The target is a Type II toxin-antitoxin system HicA family toxin from Burkholderia cepacia.

Target sequence: MKTKHARTLSAIYTKPTLGGIVFADIEALVVALGGSIHEGAGSRIAFELNGTRRYLHRPHPGKEAKRYQVEDVRDWFNEMGIKP

Starting nanobody, numbered sequentially along the chain: QVQLQESGGGLVQAGGSLRLTCALSERVSDNYILGWFRQPPGKEREFVASLALEVGYTHYTDSVKGRFTISRDNAENTLYLQMNSLKTEDTAVYYCAAKRPTRYGGFGDGFYWGQGTQVTVSS

Every structure and every effect on binding described here is a computed prediction rather than a measurement.

## Y104D

We begin in the binder's CDR3, where Y104 rests against target I37 and E39 and hydrogen-bonds to E39 and R58. Under Y104D, the interface is predicted to become neither stronger nor weaker, so the starting design remains the running best. The aspartate makes no lasting contact with the target, which suggests that the tyrosine contributes less than its contacts imply.

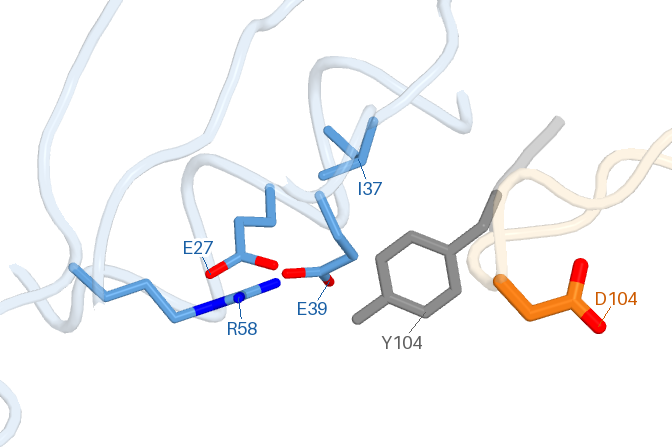
Y104D near target E27, I37, E39 and R58, with the old side chain gray, the new one orange and target residues blue. Here and below, any dashes link polar atoms that lie close in one sampled model; the text counts only contacts that most of the models share.

## Y57A

In CDR2, Y57 lies against target L33 and I82 and hydrogen-bonds to N50. The Y57A variant is predicted to bind far less avidly than the running best. No reliable binding pose emerges. A methyl group probably cannot cover those two hydrophobic residues, and it offers no hydrogen bond.

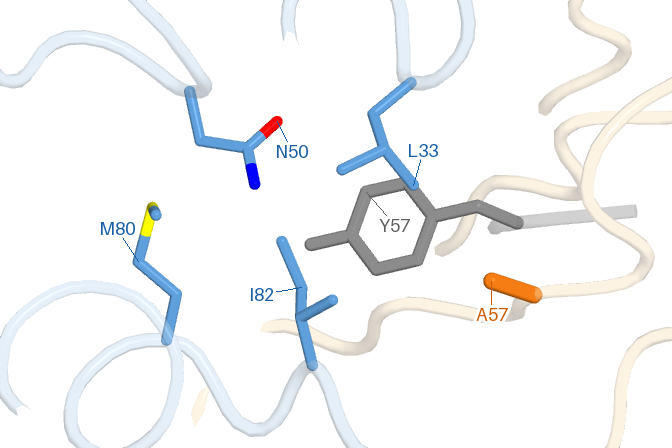
Y57A with target L33, N50, M80 and I82.

## H59S

Nearby in CDR2, H59 leans on target N50. Swap in H59S and the modelled binder ends up much weaker. Its placement on the target becomes uncertain. Serine may be too short to reach N50, though one lost contact hardly explains so large an effect.

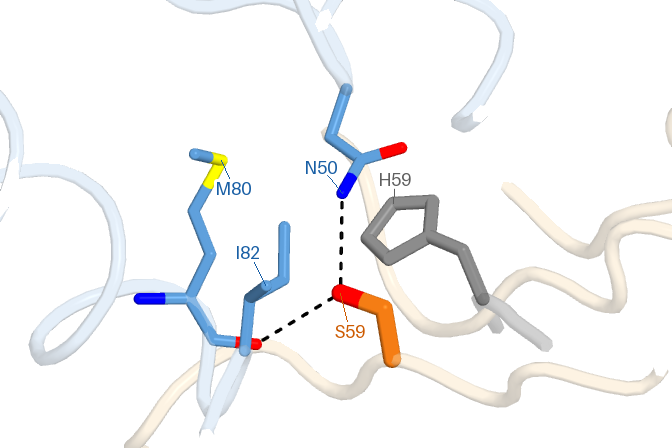
H59S with target N50, M80 and I82.

## Y57I

Y57I puts a branched hydrocarbon in place of the tyrosine that touches target L33, I82 and N50. This replacement is flagged for a large predicted loss of affinity. We get no dependable pose. Hydrophobicity alone seems insufficient, perhaps because isoleucine lacks both the flat ring and the hydroxyl.

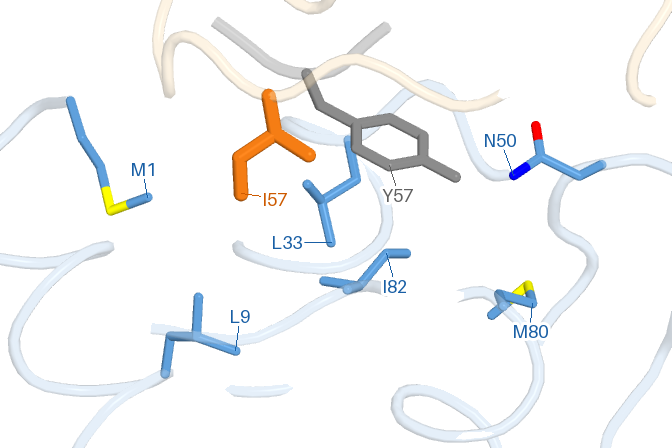
Y57I with target L33, N50, I82 and their neighbours.

## E54P

E54, also in CDR2, sits against target K2, H5 and A32, with a salt bridge to K2 and a hydrogen bond to H5. When introduced into this binder, E54P severely impairs predicted binding. The complex is no longer modelled convincingly. Proline cannot supply those polar side-chain interactions, and it may also distort the loop.

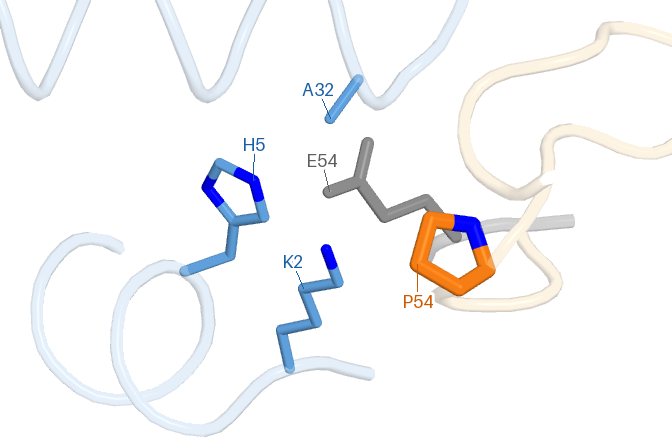
E54P laid onto the earlier design's pose, with target K2, H5 and A32.

## P101A

Back in CDR3, P101 only grazes target V31. With P101A, predicted affinity increases, and this design becomes the running best. The alanine settles against V31, and binder R103 gains side contact with target I37. Removing the proline's constraint plausibly lets the loop fit this hydrophobic surface more closely.

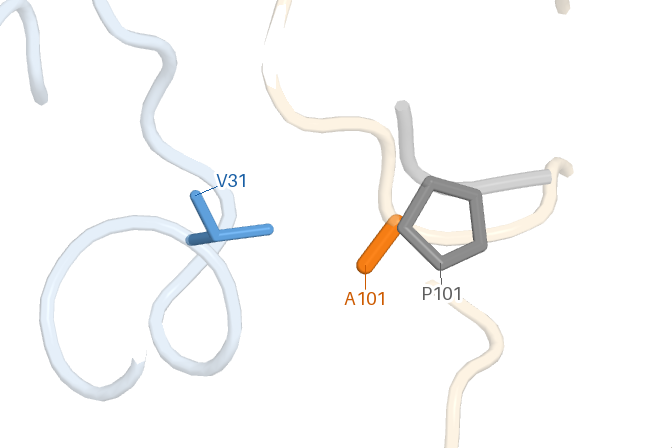
P101A with target V31.

## Y57M

With A101 in place, Y57 still touches target L33 and I82 and hydrogen-bonds to N50. Under Y57M, the predicted interface becomes far weaker. The binder has no well-defined position on the target. Methionine is long and adaptable, but that apparently does not substitute for a rigid ring with a polar tip.

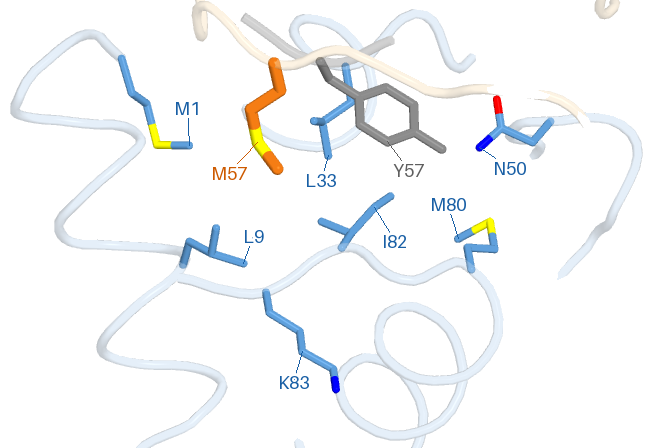
Y57M with target L33, N50, I82 and surrounding residues.

## E54W

In the running best, E54 keeps its contacts with target K2, H5 and A32 and also makes a backbone-to-backbone hydrogen bond with K2. The E54W variant is expected to bind much less avidly. No trustworthy pose is found. Tryptophan removes the negative charge beside K2, and its bulk may be hard to accommodate.

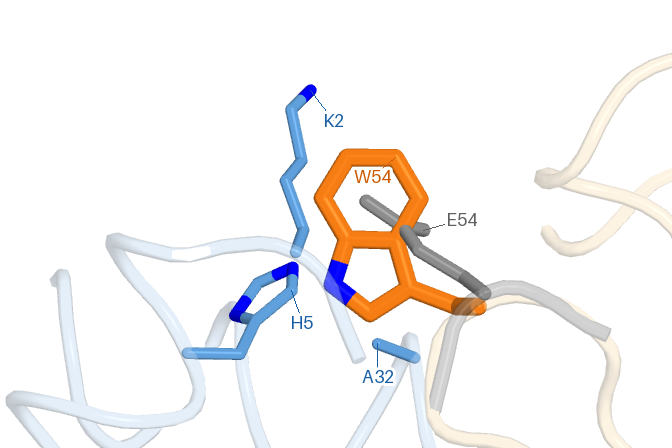
E54W laid onto the earlier design's pose, with target K2, H5 and A32.

## K99R

K99, in CDR3, has no persistent contact with the target. Swap in K99R and we have a stronger predicted binder, which becomes the running best. The arginine hydrogen-bonds to the backbone of target G34, while binder G105 loses its backbone hydrogen bond to S36. The charge is unchanged, so the benefit probably comes from arginine's reach and its extra hydrogen-bond donors.

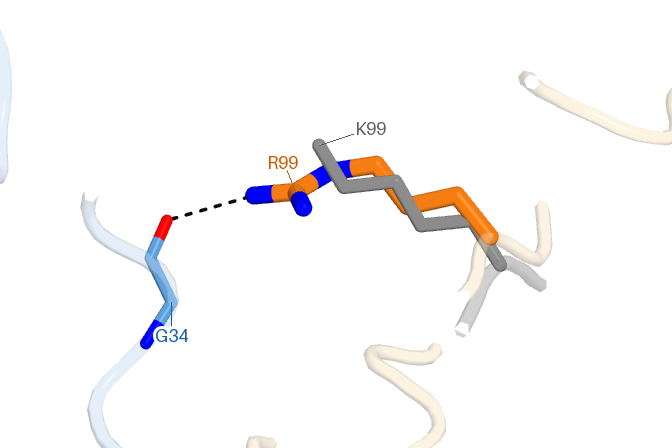
K99R with target G34.

## E54F

With A101 and R99 carried forward, E54 touches target K2, H5 and A32 and hydrogen-bonds to H5, without a steady salt bridge. E54F is flagged for a steep drop in predicted affinity. The model yields no reliable complex. Phenylalanine cannot replace the hydrogen bond to H5, and this site appears to want more than nonpolar bulk.

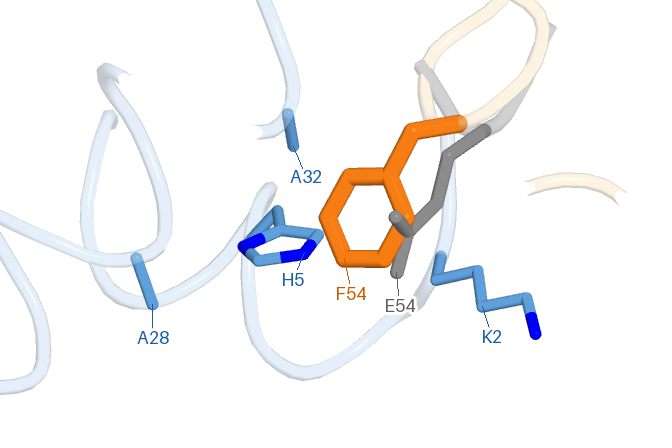
E54F laid onto the earlier design's pose, with target K2, H5, A28 and A32.

## Y104D revisited

In the running best, Y104 now only rests against target E39, without its original hydrogen bonds. Introduced here, Y104D improves predicted binding and joins A101 and R99 in the new running best. The aspartate merely brushes target S36, so its own contacts do not explain the gain. The same replacement was neutral in the starting design, suggesting that its value depends on the rest of the loop.

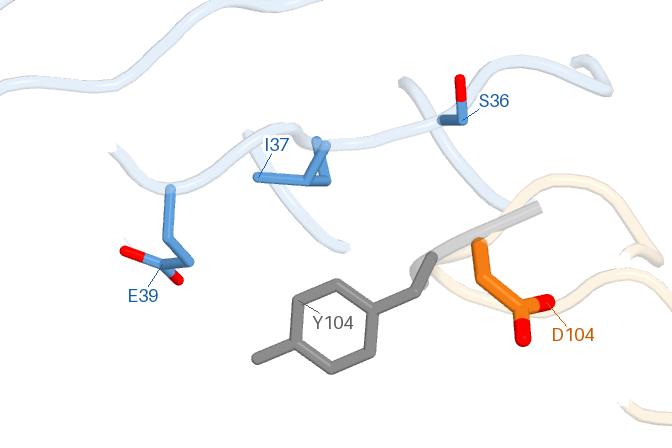
Y104D with target S36, I37 and E39.

## Y57G

Y57G removes the whole side chain that covers target L33 and I82 and bonds to N50. Predicted affinity falls far below that of the running best. There is no credible pose. As with alanine, isoleucine and methionine, the likely cause is losing tyrosine's combination of aromatic packing and hydrogen bonding.

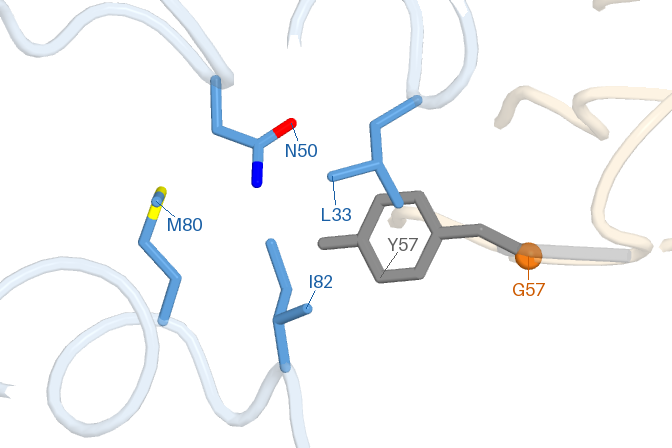
Y57G laid onto the earlier design's pose, with target L33, N50, M80 and I82.

## R103K

R103, in CDR3, now forms salt bridges with target E27 and E39, despite lying near the positively charged R58. It also presses against I37, and their backbones share a hydrogen bond. Under R103K, the predicted interface becomes weaker. Lysine keeps both I37 interactions and stays near R58, but loses both salt bridges, while binder E54 regains its bridge to K2. Arginine's broad guanidinium group seems better able to span the two glutamates.

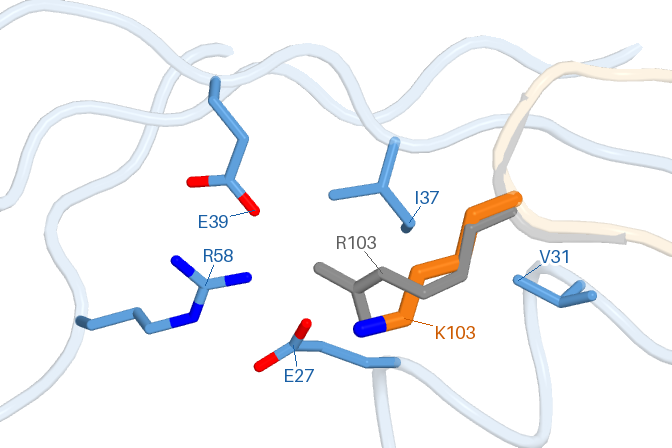
R103K with target E27, V31, I37, E39 and R58.

## R103F

R103F puts an aromatic ring where arginine bridges target E27 and E39 and contacts I37. This variant is predicted to bind far less avidly than the running best. Phenylalanine lies against E27, V31 and I37 and keeps the backbone hydrogen bond. The added packing apparently cannot repay the loss of charge pairing.

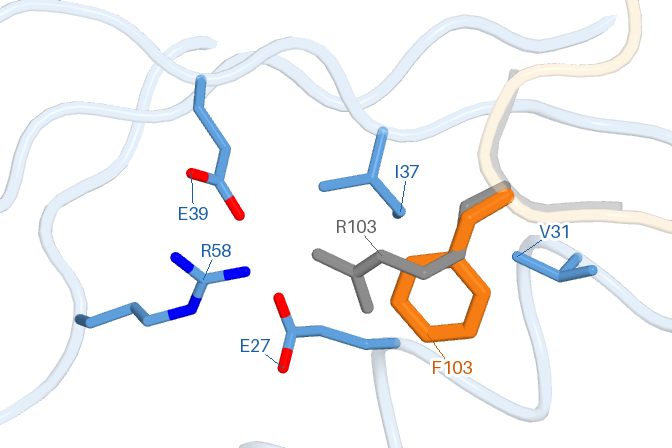
R103F with target E27, V31, I37, E39 and R58.

## E54N

E54 now touches target K2 and H5 and hydrogen-bonds to H5. Swap in E54N and the binder is predicted to be far weaker. Its pose cannot be assigned with confidence. Asparagine is polar but shorter and uncharged, so together with proline, tryptophan and phenylalanine it points to a need for glutamate's reach, its charge, or both.

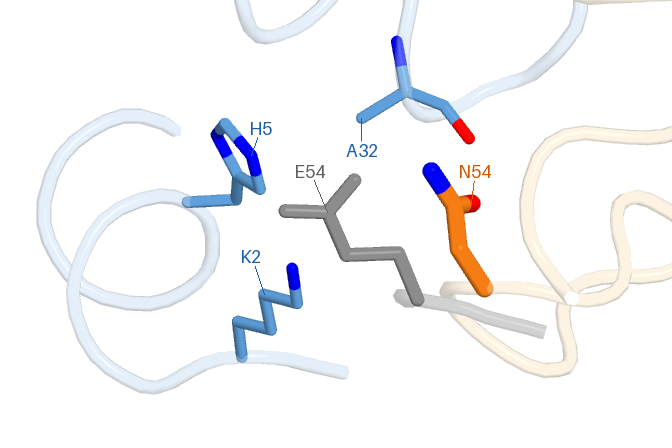
E54N with target K2, H5 and A32.

## R103S

R103S puts a small polar residue in place of the arginine that engages target E27, E39 and I37. The flag here is a large predicted loss of affinity. Serine retains only the backbone hydrogen bond to I37, although binder E54 recovers its salt bridge to K2. All three replacements at 103 keep that backbone bond and lose both glutamate bridges, which implicates the arginine side chain.

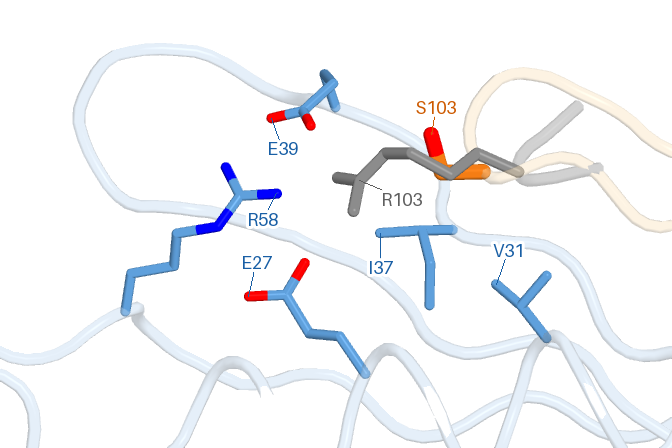
R103S with target E27, V31, I37, E39 and R58.

## What the target wants

The best design overall carries K99R, P101A and Y104D. It is predicted to bind far better than the starting nanobody, with a confidently modelled interface.

Final sequence: QVQLQESGGGLVQAGGSLRLTCALSERVSDNYILGWFRQPPGKEREFVASLALEVGYTHYTDSVKGRFTISRDNAENTLYLQMNSLKTEDTAVYYCAARRATRDGGFGDGFYWGQGTQVTVSS

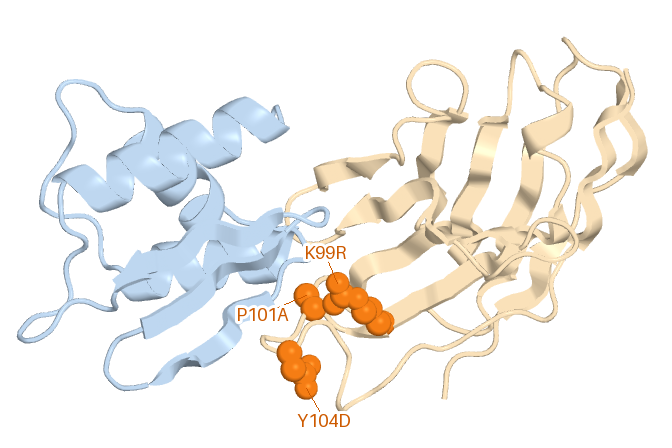
The final complex, with the target pale blue, the binder pale orange and side chains that differ from the start as orange spheres.

In CDR2, the predictions favor tyrosine at 57 to cover target L33 and I82 and bond to N50, glutamate at 54 beside target K2 and H5, and histidine over serine at 59. Binder I33, A52 and V55 add packing on target G34, L33, A32 and H5, though no replacement tests them.

In CDR3, they favor arginine at 103 to bridge target E27 and E39, arginine at 99 to reach the backbone of target G34, and alanine at 101 against target V31. Aspartate at 104 helps only in the design that already has R99 and A101.

They argue against small or aliphatic residues at 57, against proline, aromatics or asparagine at 54, and against giving up arginine at 103, even for lysine.